Reading a nanobody interface on THEM4

A lone tryptophan, set among loops rich in acidic residues, marked the binding site on the target, acyl-coenzyme A thioesterase THEM4. All structures and binding effects here were computed, and would need experiments to confirm them.

Target sequence: MTDHTLSLQALAAPEGTCYGCGCSHPSGLHLQSHWDADGVHLVCRHSPDSTFIGWPGLVYGGLLAMLVDCHSNWTAMAYHYRNEGREPGSLPRIDCVTGTLNLTYLKPTPMGVELLLKARVEGEVGRKSRVICEVWAEDVLTVTADSVFVRVDTEKLKLKAHGQA

Starting nanobody: QVQLVESGGGLVQAGGSLRLSCAASGRTISHYSMGWFRQAPGKERESVAAISRNSKSTHYADSVKGRFTISRDNSKNTVYLQMNSLKPEDTAVYYCAAAPAYVRLRPEYYLYWGQGTQVTVSS

Computed backbone of the complex, before any changes:
Amino acid sequence: MTDHTLSLQALAAPEGTCYGCGCSHPSGLHLQSHWDADGVHLVCRHSPDSTFIGWPGLVYGGLLAMLVDCHSNWTAMAYHYRNEGREPGSLPRIDCVTGTLNLTYLKPTPMGVELLLKARVEGEVGRKSRVICEVWAEDVLTVTADSVFVRVDTEKLKLKAHGQA
Amino acid sequence: QVQLVESGGGLVQAGGSLRLSCAASGRTISHYSMGWFRQAPGKERESVAAISRNSKSTHYADSVKGRFTISRDNSKNTVYLQMNSLKPEDTAVYYCAAAPAYVRLRPEYYLYWGQGTQVTVSS
Repeated sequence: MTDHTLSLQALAAPEGTCYGCGCSHPSGLHLQSHWDADGVHLVCRHSPDSTFIGWPGLVYGGLLAMLVDCHSNWTAMAYHYRNEGREPGSLPRIDCVTGTLNLTYLKPTPMGVELLLKARVEGEVGRKSRVICEVWAEDVLTVTADSVFVRVDTEKLKLKAHGQA
Repeated sequence: QVQLVESGGGLVQAGGSLRLSCAASGRTISHYSMGWFRQAPGKERESVAAISRNSKSTHYADSVKGRFTISRDNSKNTVYLQMNSLKPEDTAVYYCAAAPAYVRLRPEYYLYWGQGTQVTVSS
């Protein structure tokens, strides 16, 4: 059903080069986040290839953090666009950066299955937004995350970085 | 689930006005963008109007701009379409639809649809 729609990444940042979710990264994961029908969660499905093995038969824990980080960040930005009544990607652009990324690894995540990430904003959507994310391997919850994403003005961030260098 | 029920359709003479209502139940529509679509017999469904969750953004098909106004009242869980200066070519079944994001008139993002209400504009 949703495979006929563009992801949030494609709608809002088709030029993005993030290794995890950038549409235009030449060899990245190209993660895709979509609103779920419940109007609360965003969902992302990803099947790790065998190069992301950690312990035998298990997905590398660092990959799980990358999946959670990218999907959770896009969940915060999607909530911002919706709360402002704006089309994803409309100007002025909404950008968030990771403030905290707090994962709890509940169970081993097996290699060879498609993972489902479900994320939502908990509480208010503001300069800091709290995102709850779950990673499911089939029907098993293997990772939870409770993270903070910070809305930034990309132009001010560029000016600040140049001034410091 | 969101259930959407349209009302307010009917027969009207050209130049007249109608106001359509779309009552939502099951969930509040306060998180959803809403749209109106229409389909005449033997024709493809076409997009008519869209409104964001907070009413700050609206978009209209060229064929209805200046004549139709979409609005919403989140406290009543209802969206409206005011149709003025009606023409025979506005004759169609009108559908209300909901999407979790504001996507203007892109029907593939609308996940919930009503059953429709008939509007007939006589010459």

Numbering ran sequentially along each chain, not by an antibody scheme. Substitutions fell in the binder's antigen-binding loops, CDR1 to CDR3, and each mutant was built on and compared with the best so far, the working design.

(1) Y32D, R53L and E108P changed all three loops. Tyr32 had hydrogen-bonded to the backbone of target Ala37 and Asp38, Arg53 had rested against target Arg82 and Asn83, and Glu108 against target Thr5. The substitutions severely compromised predicted affinity. No reliable binding arrangement emerged, and the blame could not be divided.

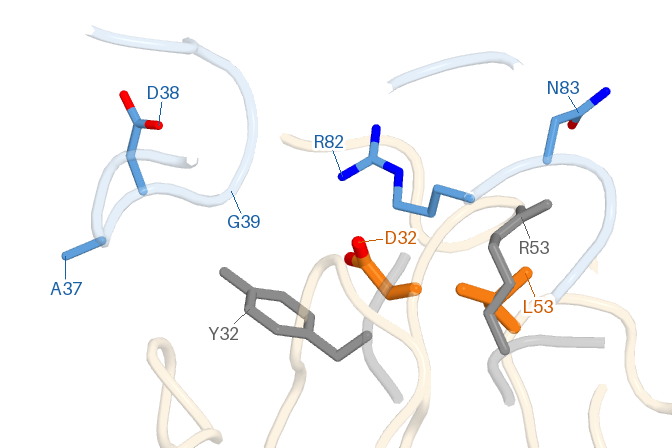
R53L and Y32D, with old side chains gray, new ones orange, and target Ala37, Asp38, Arg82 and Asn83 blue. Dashes in these pictures mark polar contacts in a single prediction; some don't hold up in repeat predictions, and the text doesn't count them.

(2) Y32R alone replaced the CDR1 tyrosine that bonded to target Ala37 and Asp38. Following it, the binder was predicted to bind far more weakly. Its placement became uncertain, suggesting that a positive charge near this acidic loop could not replace tyrosine's ring and hydroxyl.

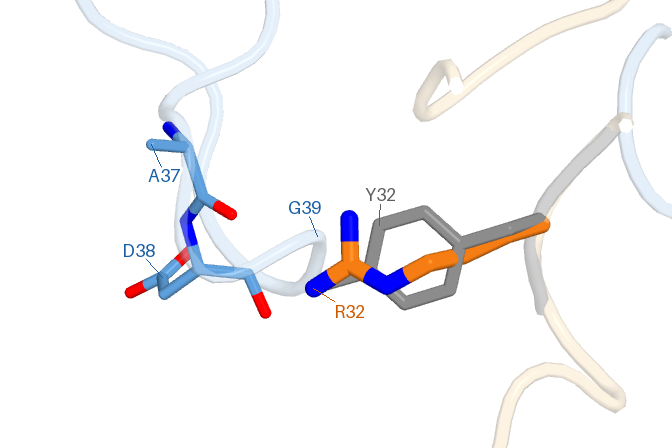
Y32R laid onto the earlier pose, beside target Ala37, Asp38 and Gly39.

(3) R27Y replaced a CDR1 arginine lying against target Asp38. It lowered computed affinity. Tyr27 only grazed target Asp38 and Val40, so a rigid ring perhaps fitted here less easily than a flexible chain. A new hydrogen bond from the backbone of binder His31 to target Arg82 did not compensate.

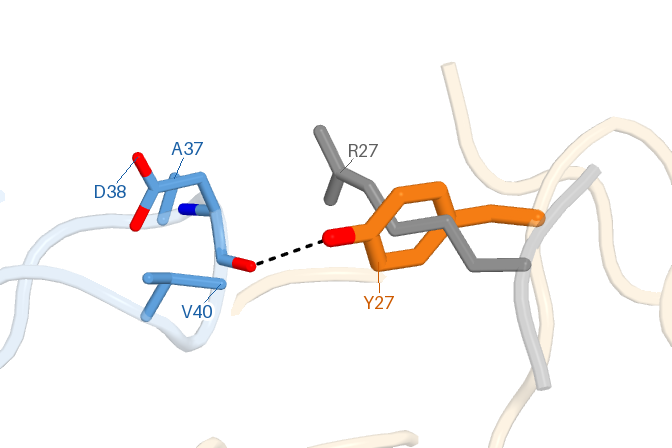
R27Y beside target Ala37, Asp38 and Val40.

(4) Y112L removed a CDR3 tyrosine that hydrogen-bonded to the backbone of target Ala37. According to the prediction, this mutant bound better than the working design, and it was carried forward. Leu112 scarcely reached Ala37, binder Ser52 lost its hydrogen bond to target Gly85, and binder Arg53 stopped packing against target Asn83. These contacts did not explain the gain.

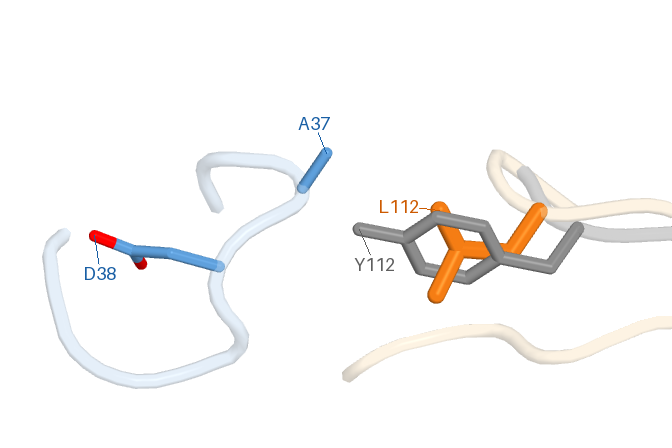
Y112L beside target Ala37 and Asp38.

(5) R53S shortened a CDR2 arginine that now leaned on target Arg82 and hydrogen-bonded to Asn83. The substitution boosted predicted affinity and was kept. Ser53 hydrogen-bonded to the backbone of Arg82. A small hydroxyl side chain probably suited that close approach, while removing a positive charge from beside another.

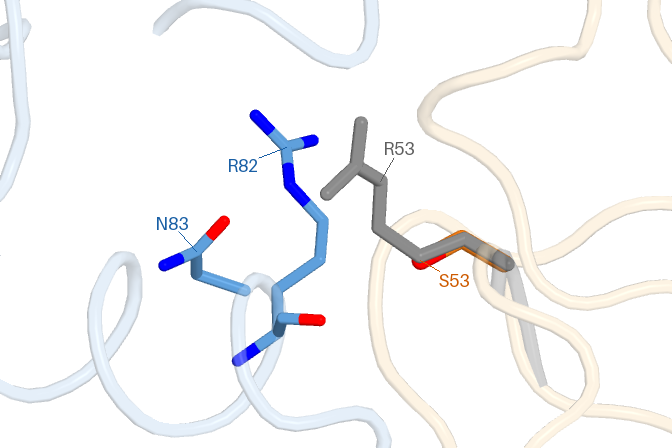
R53S beside target Arg82 and Asn83.

(6) R27M came with A101Q and Y102N in CDR3. Arg27 had bonded to the backbone of target Asp38, Ala101 had brushed target Trp35 and Pro88, and Tyr102 had lain against target Arg86 and Glu87. Following these substitutions, the binder was predicted to bind more strongly, and all three were retained. Met27 made no lasting contact, Gln101 packed against Trp35, and Asn102 spanned target Gly85 to Glu87. Binder Asn54 gained contact with Gly85, while binder Ser57 lost its bond there and binder Pro100 left target Gly39. Fuller coverage of the tryptophan may have helped, but no substitution was isolated.

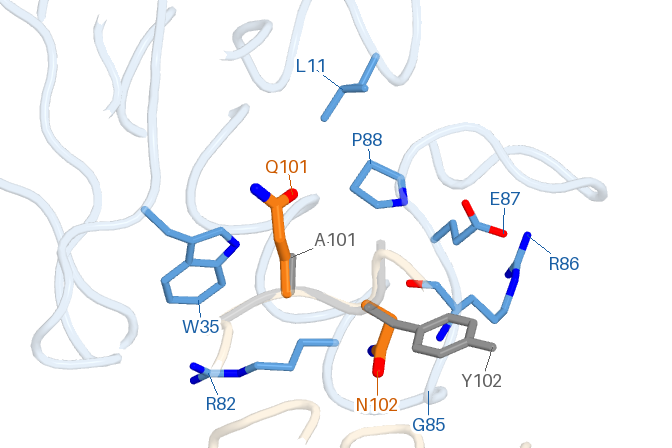
Y102N and A101Q among target Trp35, Gly85, Arg86, Glu87 and Pro88.

(7) A99R enlarged a CDR3 alanine that had no persistent target contact. It sharply lowered computed affinity. The complex could not be modelled reliably; possibly the long, charged chain disturbed the loop's own shape.

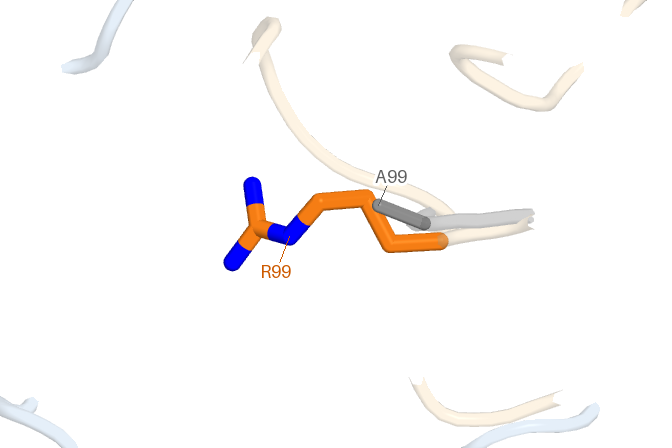
A99R laid onto the earlier pose, with no target residue near enough to draw.

(8) Q101G removed the side chain resting on target Trp35. According to the prediction, the mutant bound far worse than the working design. No dependable pose remained. Glycine probably both uncovered the tryptophan and loosened CDR3.

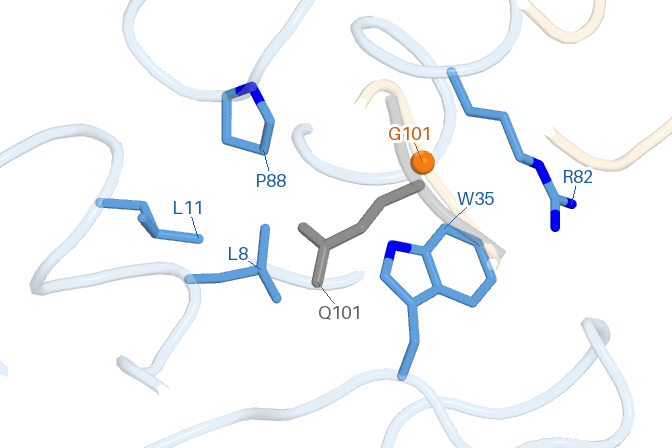
Q101G laid onto the earlier pose, near target Trp35, Arg82 and Pro88.

(9) N54S shortened the CDR2 asparagine that bonded to the backbone of target Glu84 and packed against Gly85. The substitution compromised predicted affinity. Ser54 only skimmed both residues, apparently too short to take over the amide's hydrogen bond.

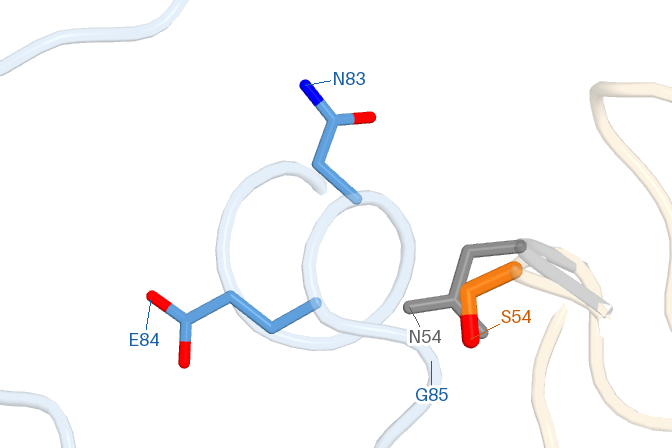
N54S beside target Asn83, Glu84 and Gly85.

(10) N102Y, R104L and L112Y altered CDR3. Asn102 had lain along target Gly85 to Glu87, Arg104 had formed a salt bridge with Glu87, and Leu112 had grazed target Ala37. Following these substitutions, modelled binding was much weaker. Tyr102 touched Gly85 and Arg86, Tyr112 regained its Ala37 bond, and Leu104 touched Glu87 without pairing its charge. In the binder's CDR2, Asn54 switched its bond from target Glu84 to Asn83. The lost salt bridge was a plausible cause, though both tyrosines also undid retained changes.

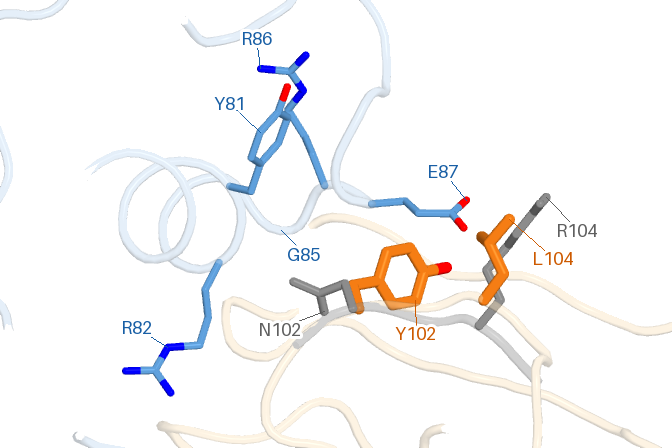
N102Y and R104L beside target Gly85, Arg86 and Glu87.

(11) M27R and S57A changed residues with no stable target contact, while R104L removed the partner of target Glu87. Together they greatly compromised predicted affinity. The binder could not be placed with confidence. Sharing R104L with the previous mutant pointed again to the salt bridge, without proving it responsible.

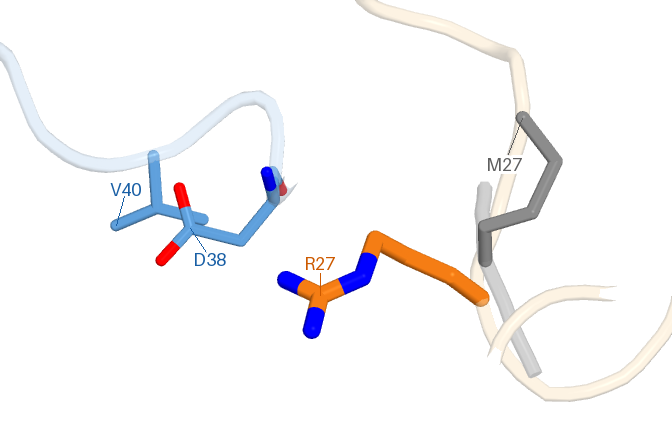
M27R laid onto the earlier pose, beside target Asp38 and Val40.

(12) N54K put lysine where asparagine had met target Glu84 and Gly85. Following it, the binder was expected to bind far more weakly. No trustworthy arrangement was found, despite the nearby glutamate. With serine also disfavored, this position seemed to need asparagine's particular reach to the backbone more than an opposite charge.

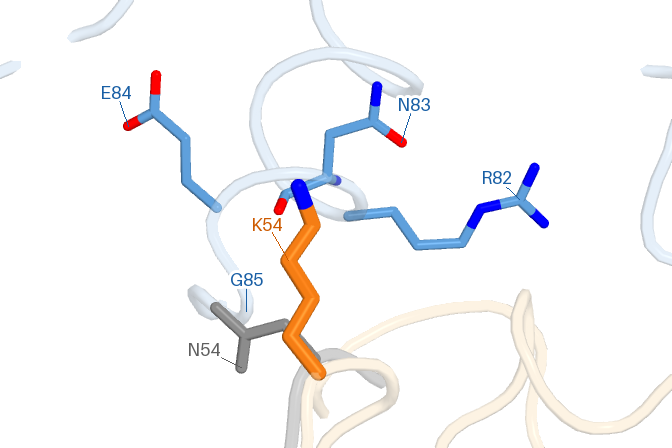
N54K laid onto the earlier pose, beside target Arg82 to Gly85.

(13) V103F, R104E and R106L changed the middle of CDR3. Val103 had brushed target Glu87, Arg104 had paired with it, and Arg106 had lightly touched target Leu6 and Leu11. The combination lowered computed affinity steeply and left the pose unresolved. Repulsion between binder Glu104 and target Glu87 was a likely contributor, though the other substitutions could also have mattered.

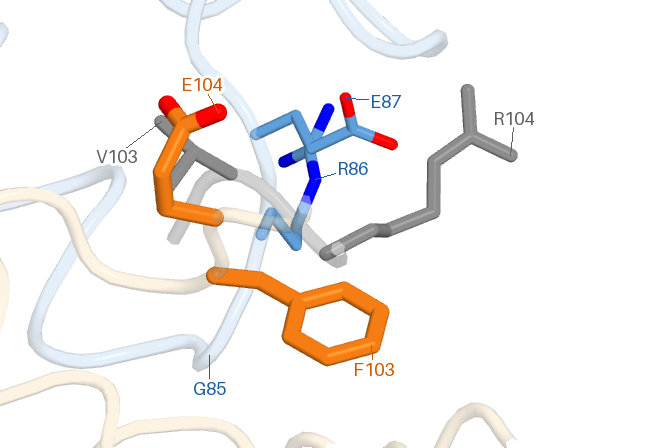
R104E and V103F laid onto the earlier pose, beside target Gly85, Arg86 and Glu87.

(14) S53H, S57A and Q101G came together. Ser53 had bonded to target Arg82, Ser57 had lacked a regular partner, and Gln101 had covered target Trp35. According to the prediction, this mutant bound far worse than the working design. Its contacts were too uncertain to read, but Q101G, already damaging alone, could have sufficed.

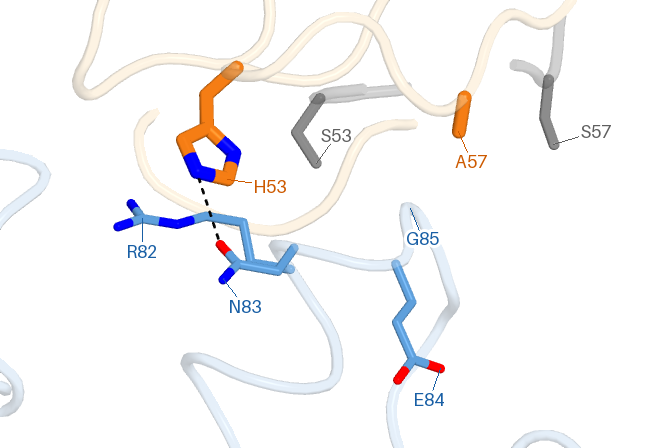
S53H and S57A beside target Arg82 to Gly85.

(15) L111F enlarged a CDR3 leucine nestled against target Thr2 and Ala37. The substitution heavily compromised predicted affinity. Phe111 kept Ala37 but lost Thr2, and the backbone of binder Pro100 gained a hydrogen bond to target Arg82. The flat ring may have fitted poorly, although these modest changes hardly explained so large a drop.

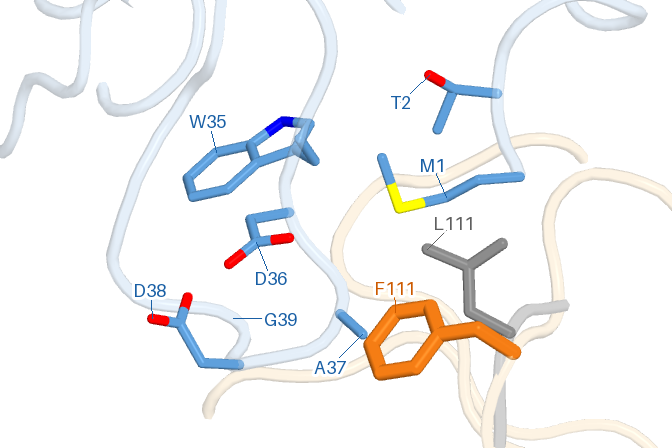
L111F among target Thr2, Trp35, Asp36 and Ala37.

(16) S30R, at a CDR1 position without sustained target contact, accompanied S53H and N102Y. Ser53 had bonded to target Arg82, and Asn102 had followed target Gly85 to Glu87. After these substitutions, the binder was predicted to bind more weakly. Arg30 found no partner, His53 kept the Arg82 bond and touched target Asn83, and Tyr102 missed Gly85. Binder Ser57 regained its Gly85 bond, but binder His31 and Asn54 lost their bonds to target Arg82 and Glu84. The larger rings may have displaced their neighbors.

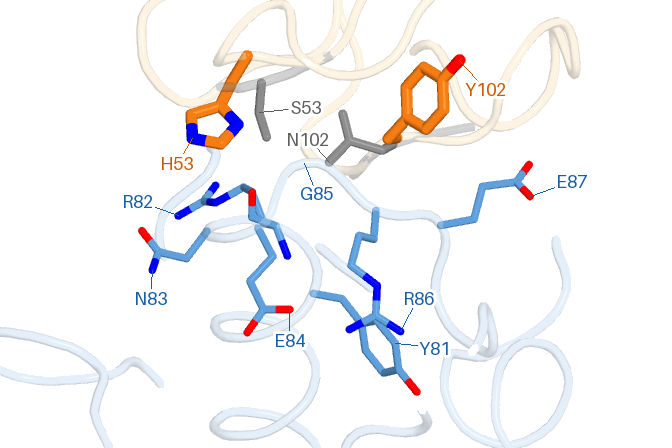
N102Y and S53H along target Tyr81 to Glu87.

(17) Y32H, Q101T and L111I changed residues facing the tryptophan's loop. Tyr32 had bonded to the backbone of target Ala37, Asp38 and Gly39, Gln101 had rested on target Trp35, and Leu111 on target Thr2 and Ala37. The prediction was that these lowered affinity greatly. His32 merely brushed Gly39, Thr101 met Trp35 and target Pro88, and Ile111 lost Thr2. Binder His31 also lost its bond to target Arg82, and binder Asn102 traded packing on target Gly85 for a hydrogen bond. Losing tyrosine's bonds was a likely cause, consistent with Y32R, but was not isolated here.

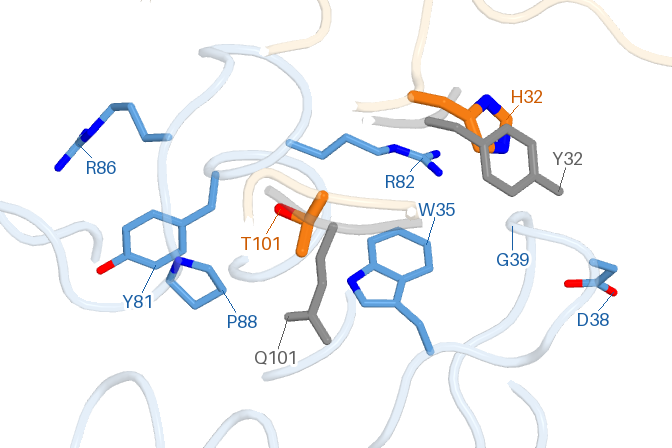
Q101T and Y32H among target Trp35, Asp38, Gly39 and Pro88.

The best design overall was mutant 6, carrying R27M, R53S, A101Q, Y102N and Y112L. It was predicted to bind far better than the starting nanobody, with a confidently modelled interface.

Final sequence: QVQLVESGGGLVQAGGSLRLSCAASGMTISHYSMGWFRQAPGKERESVAAISSNSKSTHYADSVKGRFTISRDNSKNTVYLQMNSLKPEDTAVYYCAAAPQNVRLRPEYYLLWGQGTQVTVSS

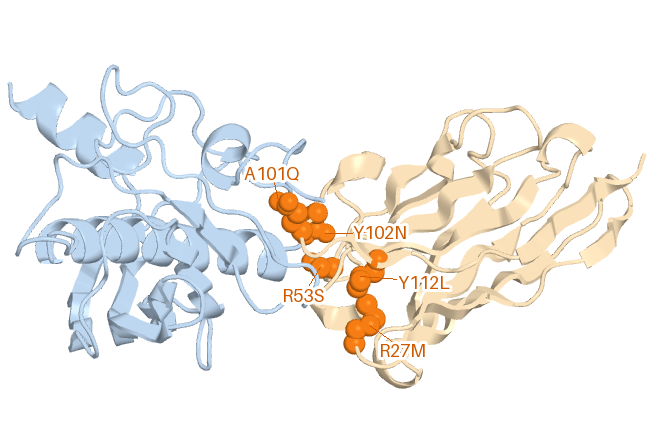
The final complex, with the target pale blue, the binder pale orange and side chains differing from the start as orange spheres.

The predictions favored a binder that met three stretches of THEM4. For the target's Trp35 loop, they favored tyrosine at binder position 32 to bond to the backbone, with Pro100 and Gln101 against the tryptophan. For target Arg82 to Glu87, they favored compact polar binder residues, Ser53, Asn54 and probably Asn102, plus a positive Arg104 opposite the glutamate, although positions 102 and 104 were never changed alone. At the target's N-terminus, binder Leu111 bridged target Thr2 and Ala37, while binder Glu108 and the untested Tyr109 added packing around target Thr5.

The predictions disfavored replacing binder Tyr32 or Asn54, glycine at 101, arginine at 99, the aromatic rings tried at 27 and 111, and every combination that removed Arg104. Side chains sized to reach the target's backbone generally fared better than added bulk or extra positive charge.